The target is quinol monooxygenase YgiN from Streptomyces, and the binder is an antibody Fv with a heavy chain (HC) and a light chain (LC). The chemical problem is a mixed surface. Acidic and basic side chains stand close together on helices and strands, with small greasy patches between them. A binder has to pair its charges with the right partners, keep like charges apart, and still bury enough nonpolar surface to hold on.

Nothing here is measured: the structures are computed, and the effect of each sequence change is inferred from how a structure prediction model rates the interface.

Target sequence: MNALNKPQEDLRTTVVIAGRVFVPVEEVETFVAEARATSYPLAAANPGNVLMSFCVEDAATGAVTVLEQWTSQEALDRHVATPEITALLTAWGPRIRNEVRRFDVDETDLRS

Starting binder, HC then LC: VH: EVQLVESGGGLVQPGGSLRLSCAASGFDISDHFMHWVRQAPGKGLEWVGWIDLFADSTDYADSVKGRFTISADTSKNTAYLQMNSLRAEDTAVYYCARLRVNRDYWGQGTLVTVSS VL: DIQMTQSPSSLSASVGDRVTITCRASQDIIGLLAWYQQKPGKAPKLLIYSADKLKSGVPSRFSGSGSGTDFTLTISSLQPEDFATYYCQQESLVSRTFGQGTKVEIK

The two are predicted to dock like this:
């Protein structure tokens, strides 16, 4: 009678990465261009990617909105393990303030 | 139930080779990153490398790169660590592990001793 | 790779004490940090993931906090079974780098 105790990791739980990155204002356009050029083709080739978006929120403060959706933690790990992505994170990590968070979520259809 | 069982540890001379096995049950290794982590006697944990069979890729710590190779046989649900050009500092208990964000599974470890 | 530096390397404490262990990452890892417990002769066990989330079955006297580069593991009232070595591990890169460990010994 343990069907109600099934592990959450076997459910259709997605992983969402969401928040802001703050980049020096003189580098914000370079950051977004590099992030998109590296991340978008690789995410498109990863069947576990649902959404990948880097957008300037406020150029005056260097604010960039980051939104990613993945079908599993393993899909996200695979993306991060890609050498080009690892290089991007390593190169920009010391130069940005990162306020991005990771969420485990169940999808809900808002039309219902 | 998830289980990982390492085997193949033993005594080997410097410059020698040894292959470790990690037999997995309760999950398909093709769906997960498999990690090797080692611990020298009286020392801390050191990540050695990982394999992702889905993407057919691996990565290694600088201390073992070029000498160690991680592979797997999906028909046996088993990962391997091939260790070549062994050195005294490679003496350690070697663990295989499945390390997810919210769950960890470790084998019992297998001791490798590199000594003349 | 991301270097993880723990403090202290060891400490002595009595049953009932509040114990605090810190971990510093060499770069911003957001909240992507795990804490492991290891007893002699055994494999490590996950206690805390994502900086502050308790793994199922771990006693509530364990808690984690921190974000960015500075993280803390707290044991609110030390029990006899808590004498062990504790490791932080970054979850930001797949390479899973560990701190050097903190040994908690009985006083």
């Amino acid at each position: 009678m343990n069907a109600l105790n099934k592990p959450q990791e076997d459910l259709r739980t997605t992983v969402v990465i969401a928040g802001r990155v703050f980049v020096p204002v003189e580098e914000v356009e370079t950051f977004v261009a590099e992030a998109r050029a590296t991340s978008y083709p690789l995410a498109a080739a990863n069947p576990g990617n649902v959404l990948m978006s880097f957008c300037v929120e406020d150029a005056a403060t260097g604010a960039v909105t980051v939104l990613e959706q993945w079908t599993s933690q393993e899909a996200l790990d695979r993306h991060v393990a890609t050498p080009e992505i690892t290089a991007l994170l390593t190169a920009w990590g010391p130069r940005i303030r990162n306020e991005v968070r990771r969420f485990d979520v169940d999808e809900t259809d808002l039309r219902s | 139930e998830v289980q990982l069982v390492e085997s193949g540890g033993g005594l080997v001379q410097p410059g020698g080779s040894l292959r470790l096995s990690c037999a997995a049950s309760g999950f398909d290794i093709s769906d997960h990153f498999m990690h090797w982590v080692r611990q020298a006697p009286g020392k801390g944990l050191e990540w050695v490398g990982w394999i992702d069979l889905f993407a057919d890729s691996t990565d290694y710590a600088d201390s073992v790169k070029g000498r160690f190779t991680i592979s797997a046989d999906t028909s046996k649900n088993t990962a391997y660590l091939q260790m070549n050009s062994l050195r005294a500092e490679d003496t350690a208990v070697y663990y295989c592990a499945r390390l997810r964000v919210n769950r960890d599974y470790w084998g019992q470890g297998t001791l490798v001793t590199v000594s003349s | 790779d991301i270097q993880m530096t723990q403090s202290p390397s060891s400490l002595s404490a009595s049953v009932g004490d509040r114990v605090t262990i810190t971990c510093r990452a060499s770069q911003d890892i957001i909240g992507l940090l795990a804490w492991y417990q290891q007893k002699p002769g055994k494999a490590p066990k996950l206690l805390i993931y994502s900086a502050d989330k308790l793994k199922s079955g771990v006693p509530s006297r364990f808690s984690g906090s921190g974000s960015g580069t500075d993280f803390t593991l707290t044991i609110s009232s030390l029990q006899p079974e808590d004498f062990a070595t504790y490791y932080c591990q970054q979850e930001s890169l797949v390479s899973r780098t560990f701190g050097q460990g903190t040994k908690v010994e009985i006083k």

Residues are numbered sequentially along each chain, not by an antibody scheme. On the target, the helices offer Gln73, Glu74, Asp77, Arg78, Val80, Ala81, Thr86, Leu89 and Thr90. The strands offer Val100, Arg102 and Asp104, and the loops add Pro47 and Asn98. The parent sequence is the best design so far, and each variant is compared with it.

## Variant 1: LC Ser92

Q: LC Ser92 sits in CDR-L3. What does phenylalanine in place of Ser92 do, trading a small polar side chain for a large aromatic one?

A: Predicted binding is improved, and the swap is carried forward. Ser92 makes only marginal contact with target Val80. Phe92 instead packs against target Leu89, a greasy helix residue. The likely reason is added nonpolar contact, since an aromatic ring suits leucine better than a small hydroxyl does.

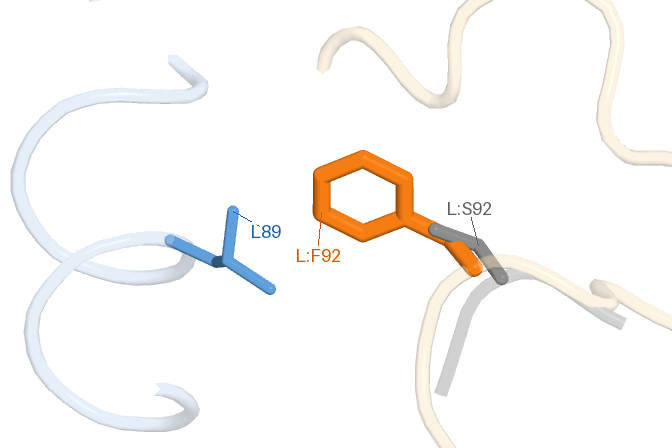
Close-up of phenylalanine in place of LC Ser92, with the old side chain in gray, the new one in orange and target Leu89 in blue. Each close-up shows one of several predicted models, with close polar atoms joined by dashes; the discussion ignores those that don't recur across predictions.

## Variant 2: HC Arg100

Q: HC Arg100 lies in CDR-H3. What follows from aspartate in place of Arg100, which reverses the charge?

A: This variant also shows improved predicted binding and becomes the new parent sequence. The contacts do not explain why. Arg100 packs on target Gln73 and Glu74 and forms a salt bridge with Glu74, whereas Asp100 leaves a negative charge near that same glutamate, which should be unfavorable. Elsewhere, LC Tyr49 gains a hydrogen bond to target Asp104, while LC Asp28 loses its packing on target Asn98. The result is best kept as an observation, not turned into a rule about charge.

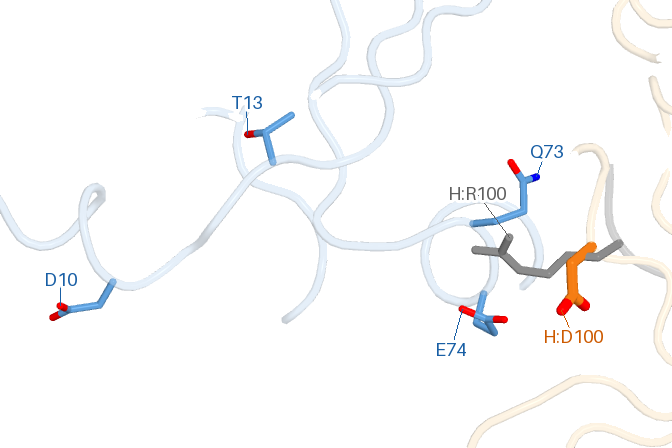
Close-up of aspartate in place of HC Arg100, with target Asp10, Thr13, Gln73 and Glu74.

## Variant 3: LC Asp28

Q: LC Asp28 is in CDR-L1. How does the design respond to threonine in place of Asp28, which removes a negative charge but keeps a polar group?

A: Predicted binding is reduced, so Asp28 stays. The aspartate lies at the edge of target Gly93, Ile96, Arg97 and Asn98, touching them only lightly, while Thr28 packs on Gly93. The new contact does not pay off. One plausible reason is that the swap removes a negative charge from the neighborhood of positively charged Arg97.

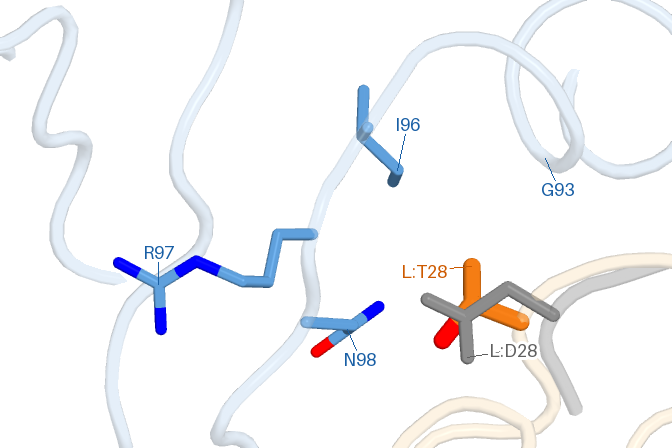
Close-up of threonine in place of LC Asp28, with target Gly93, Ile96, Arg97 and Asn98.

## Variant 4: HC Arg98

Q: HC Arg98 is another CDR-H3 residue. What is the effect of leucine in place of Arg98, a charged side chain exchanged for a greasy one?

A: The swap leaves predicted binding reduced, and the parent sequence keeps Arg98. The arginine only grazes target Glu74, and Leu98 only grazes target Leu4. Two other contacts disappear as well: HC His32 no longer packs on Glu74, and LC Tyr49 loses its hydrogen bond to Asp104. Losing a positive charge near an acidic residue probably contributes.

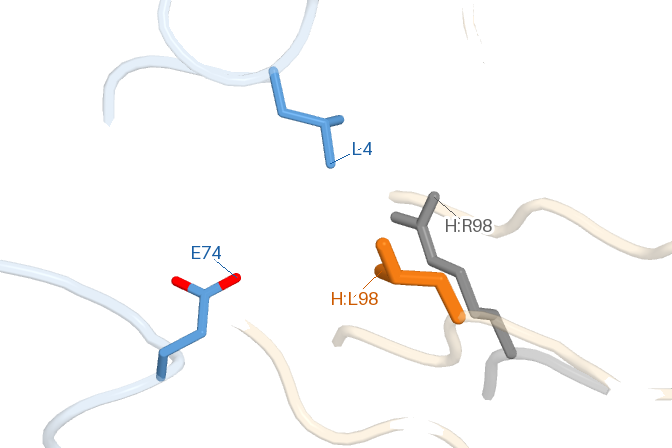
Close-up of leucine in place of HC Arg98, with target Leu4 and Glu74.

## Variant 5: HC Phe33

Q: HC Phe33 sits in CDR-H1. What happens with tyrosine in place of Phe33, which keeps the ring and adds one hydroxyl?

A: Predicted binding is sharply reduced, and Phe33 is retained. In the parent sequence, the phenylalanine packs on target Asp77, Arg78 and Ala81. With Tyr33, the model no longer settles on a trustworthy placement of the binder, so there are no new contacts to read. The inference is that this packed position tolerates an added polar group poorly.

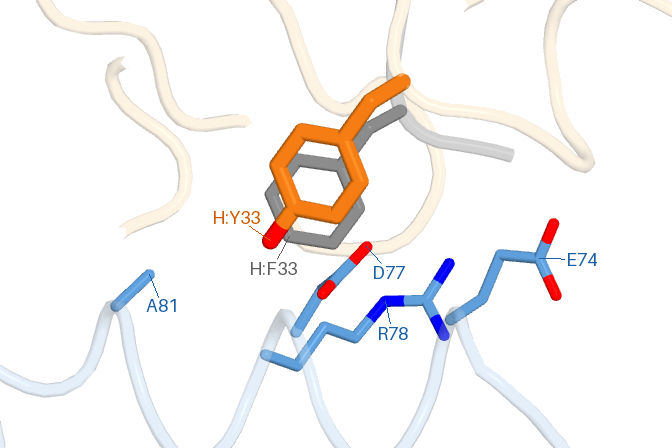
Close-up of tyrosine in place of HC Phe33, with target Glu74, Asp77, Arg78 and Ala81.

## Variant 6: HC Asn102

Q: HC Asn102 belongs to CDR-H3. What does aspartate in place of Asn102 do, given that the two side chains are similar in size but only one is charged?

A: The result is reduced predicted binding, and asparagine remains. Asn102 packs on target Asp104 and hydrogen-bonds to it. Asp102 puts a second negative charge beside that aspartate, and the hydrogen bond from LC Tyr49 to Asp104 is lost too. Repulsion between like charges is the likely cause.

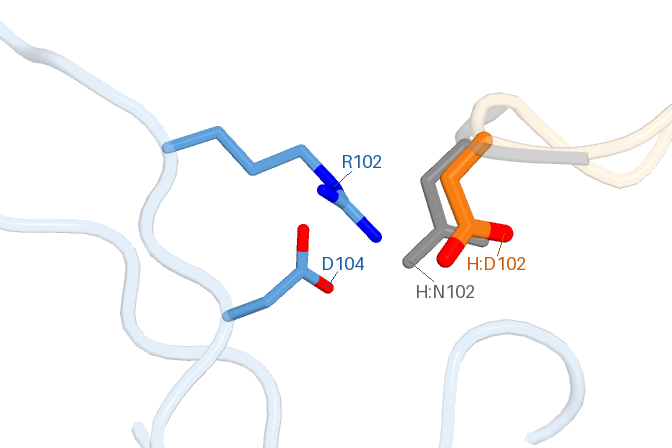
Close-up of aspartate in place of HC Asn102, with target Arg102 and Asp104.

## Variant 7: LC Leu93

Q: LC Leu93 is in CDR-L3, next to Phe92. What comes of tryptophan in place of Leu93, a greasy side chain replaced by a much larger aromatic one?

A: Predicted binding is greatly improved, and this variant becomes the parent sequence. Leu93 makes only light contact with target Val80, Thr86 and Leu89; Trp93 packs firmly on all three. There is a cost next door, where LC Val94 gives up its packing on Val80 and Ala81. The larger aromatic surface, filling out a mostly nonpolar patch, probably outweighs that loss.

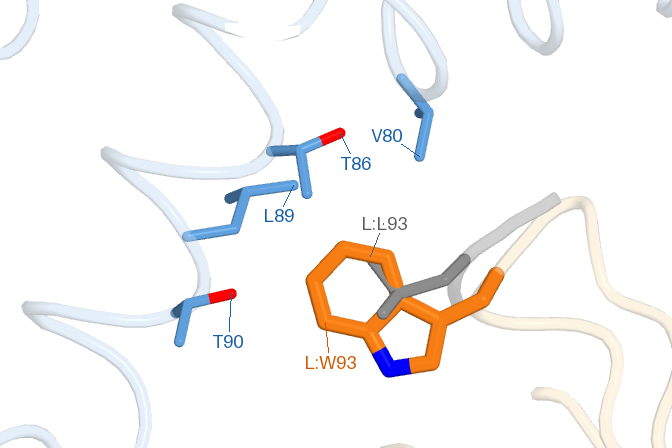
Close-up of tryptophan in place of LC Leu93, with target Val80, Thr86, Leu89 and Thr90.

## Variant 8: HC Phe33

Q: What does lysine in place of HC Phe33 do, replacing the ring with a flexible, positively charged chain?

A: Predicted binding falls sharply, and the swap is dropped. Phe33 packs on target Asp77 and Arg78, while the lysine variant has no reliably predicted placement on the target. Lysine could in principle attract Asp77, but it would also bring a positive charge toward Arg78 and give up the aromatic surface. That loss of nonpolar packing is the simplest inference.

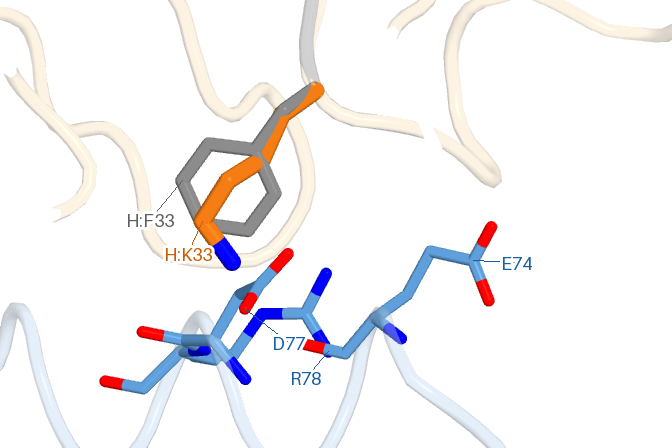
Close-up of lysine in place of HC Phe33, laid onto the earlier design's pose, with target Glu74, Asp77 and Arg78.

## Variant 9: HC Asp52

Q: HC Asp52 is in CDR-H2. What happens with glutamine in place of Asp52, which stays polar but carries no charge?

A: This swap causes a large reduction in predicted binding, and Asp52 stays. The aspartate forms a salt bridge with target Arg78. Gln52 cannot form one, and the predicted complex loses its confident arrangement. The dependence appears to be on negative charge, not on polarity alone.

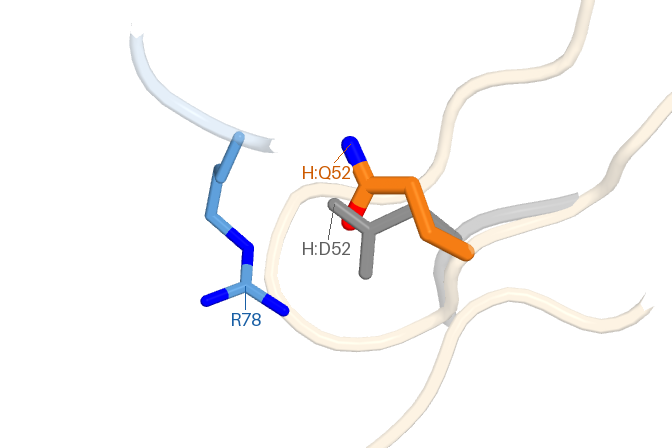
Close-up of glutamine in place of HC Asp52, laid onto the earlier design's pose, with target Arg78.

## Variant 10: LC Leu32

Q: LC Leu32 lies in CDR-L1. Does isoleucine in place of Leu32 matter, when only the branching of the side chain changes?

A: It does: predicted binding is reduced, and leucine is kept. Yet both side chains pack on target Arg102, so the listed contacts do not account for the difference. A subtle mismatch in shape is possible but not shown.

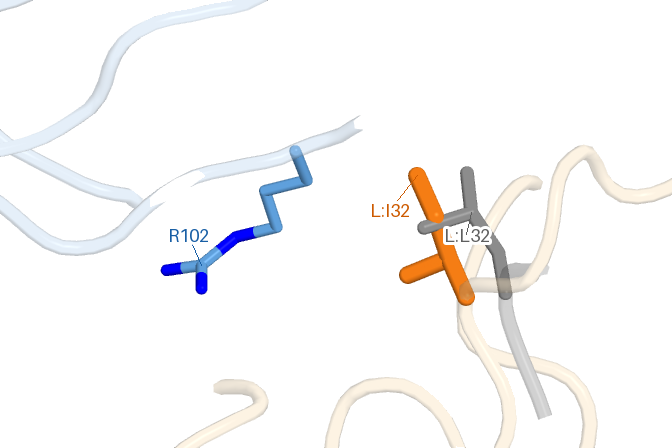
Close-up of isoleucine in place of LC Leu32, with target Arg102.

## Variant 11: HC His32

Q: HC His32 neighbors Phe33 in CDR-H1. What is the result of tyrosine in place of His32, a larger aromatic side chain?

A: Predicted binding is essentially unchanged, so the parent sequence is not replaced. His32 lightly touches target Glu74, while Tyr32 packs on it. Around it, the HC Asp31 backbone gains a hydrogen bond to target Arg12, HC Arg98 gains a salt bridge with target Asp10, and the HC Arg103 side chain hydrogen-bonds to the Asp10 backbone. LC Tyr49 loses its hydrogen bond to Asp104. Why so many gains bring no net benefit is not clear from the contacts.

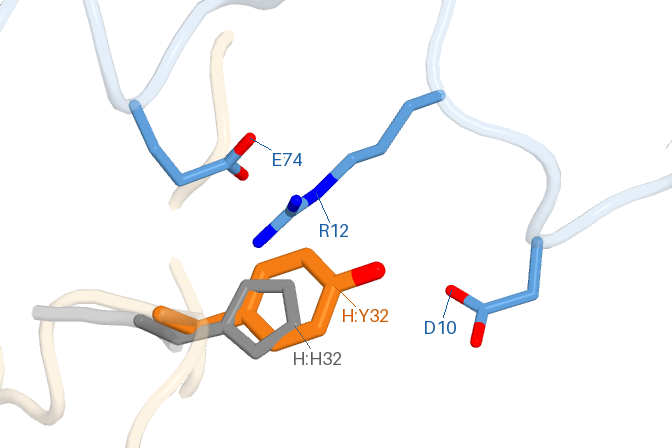
Close-up of tyrosine in place of HC His32, with target Asp10, Arg12 and Glu74.

## Variant 12: HC Val101

Q: HC Val101 sits in CDR-H3 beside Asn102. How does leucine in place of Val101 fare, being greasy like valine but larger?

A: Predicted binding is reduced, and valine stays. Both side chains pack on target Gln73 and Arg102, so the direct contacts look alike. The difference appears nearby, where HC Asn102 and LC Tyr49 both lose their hydrogen bonds to Asp104. Leucine's extra bulk may disturb this neighborhood.

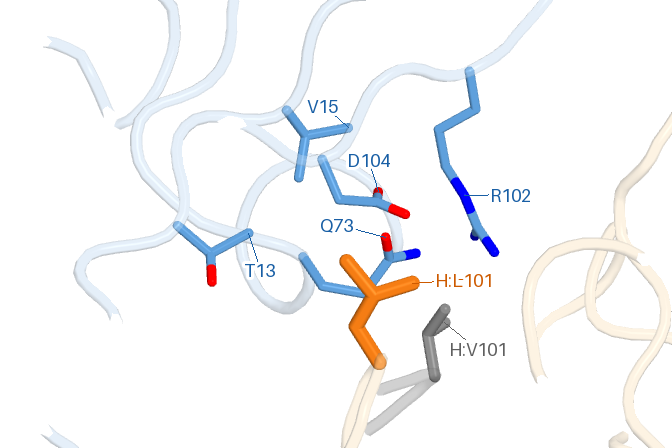
Close-up of leucine in place of HC Val101, with the old binder laid onto the new pose and target Thr13, Val15, Gln73, Arg102 and Asp104.

## Variant 13: HC Phe33

Q: Tyrosine in place of HC Phe33 returns, now in a parent sequence that carries LC Trp93. Does the new background change the answer?

A: No. Predicted binding is again sharply reduced, and phenylalanine is kept. Phe33 packs on target Asp77 and Arg78; with Tyr33, a confident placement is lost once more. The added hydroxyl seems just as unwelcome despite the stronger predicted contacts from CDR-L3.

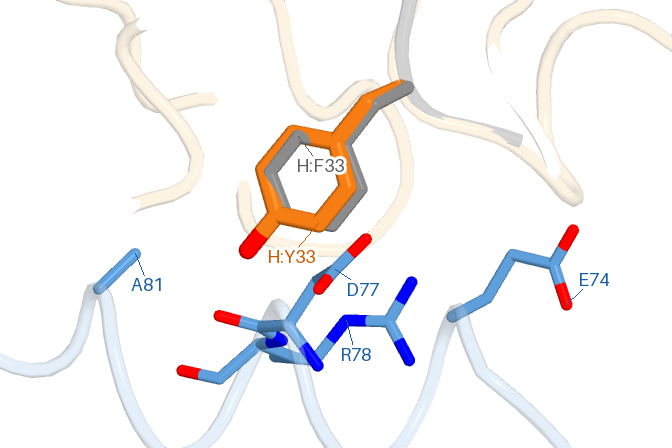
Close-up of tyrosine in place of HC Phe33, laid onto the earlier design's pose, with target Glu74, Asp77, Arg78 and Ala81.

## Variant 14: LC Tyr49

Q: LC Tyr49 is a framework residue, outside the CDR loops. What does aspartate in place of Tyr49 do, exchanging a neutral aromatic for a small acid?

A: Predicted binding is about the same, and the parent sequence keeps Tyr49. The tyrosine hydrogen-bonds to target Asp104, whereas Asp49 sets a like charge near it. Meanwhile LC Lys53 gains a salt bridge with Asp104, though it also comes near positively charged Arg102. The new attraction may offset the new repulsion.

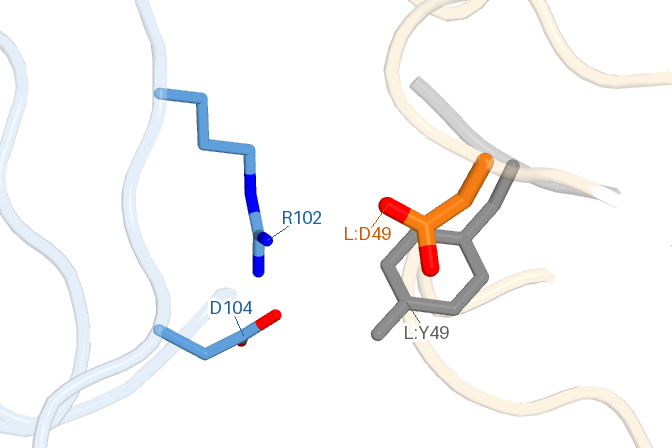
Close-up of aspartate in place of LC Tyr49, with target Arg102 and Asp104.

## Variant 15: HC Asp52

Q: What follows from serine in place of HC Asp52, a side chain that is smaller and uncharged?

A: Predicted binding is severely reduced, and aspartate remains. The salt bridge with target Arg78 cannot form with Ser52, and the model finds no dependable arrangement. As with glutamine here, polarity without negative charge appears insufficient.

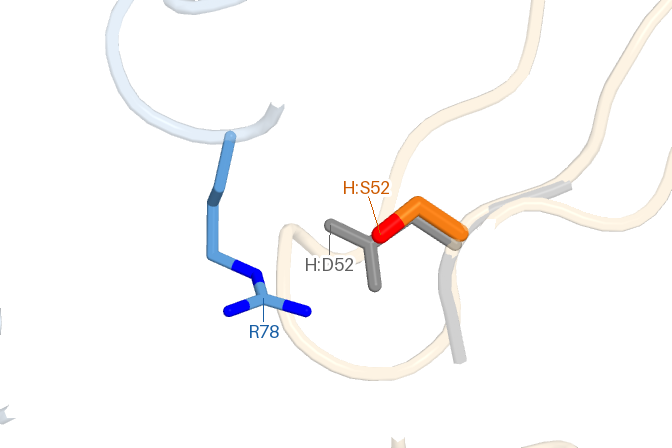
Close-up of serine in place of HC Asp52, laid onto the earlier design's pose, with target Arg78.

## The best design

The best design overall carries LC Phe92, HC Asp100 and LC Trp93, and its predicted binding is greatly improved over the starting binder.

Final binder, HC then LC: VH: EVQLVESGGGLVQPGGSLRLSCAASGFDISDHFMHWVRQAPGKGLEWVGWIDLFADSTDYADSVKGRFTISADTSKNTAYLQMNSLRAEDTAVYYCARLDVNRDYWGQGTLVTVSS VL: DIQMTQSPSSLSASVGDRVTITCRASQDIIGLLAWYQQKPGKAPKLLIYSADKLKSGVPSRFSGSGSGTDFTLTISSLQPEDFATYYCQQEFWVSRTFGQGTKVEIK

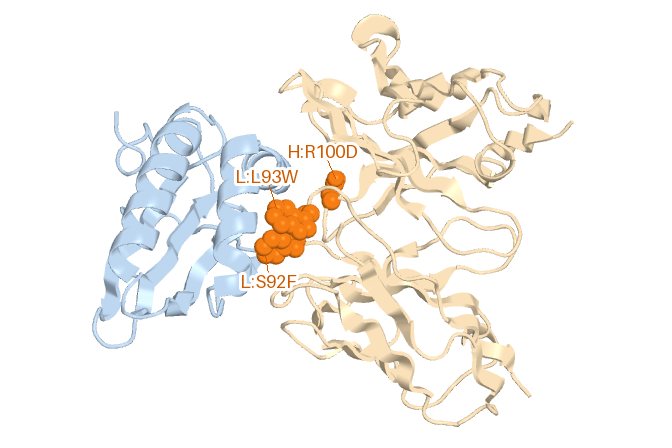
The whole final complex, with the target in pale blue, the binder in pale orange and the side chains that differ from the start as orange spheres.

## What this target wants from a binder

The predictions favor an anchor at target Arg78: a negative charge at HC 52 and a phenylalanine at HC 33. Neutral polar residues at 52 fail, as do tyrosine and lysine at 33.

Over target Val80, Thr86 and Leu89, they favor large aromatic surface from CDR-L3. Tryptophan at LC 93 brings the largest gain, and phenylalanine at LC 92 helps as well.

Near target Arg102 and Asp104, the predictions favor the existing fit: valine at HC 101, leucine at LC 32 and neutral asparagine at HC 102. An acid at 102 is best avoided. LC 49 is more forgiving, since aspartate there changes little.

At the edges, arginine at HC 98 and aspartate at LC 28 are favored over the single replacement tried at each, while HC 32 accepts histidine or tyrosine about equally. Aspartate at HC 100 is favored over arginine for reasons the contacts leave open, a reminder that simple charge matching does not predict every result here.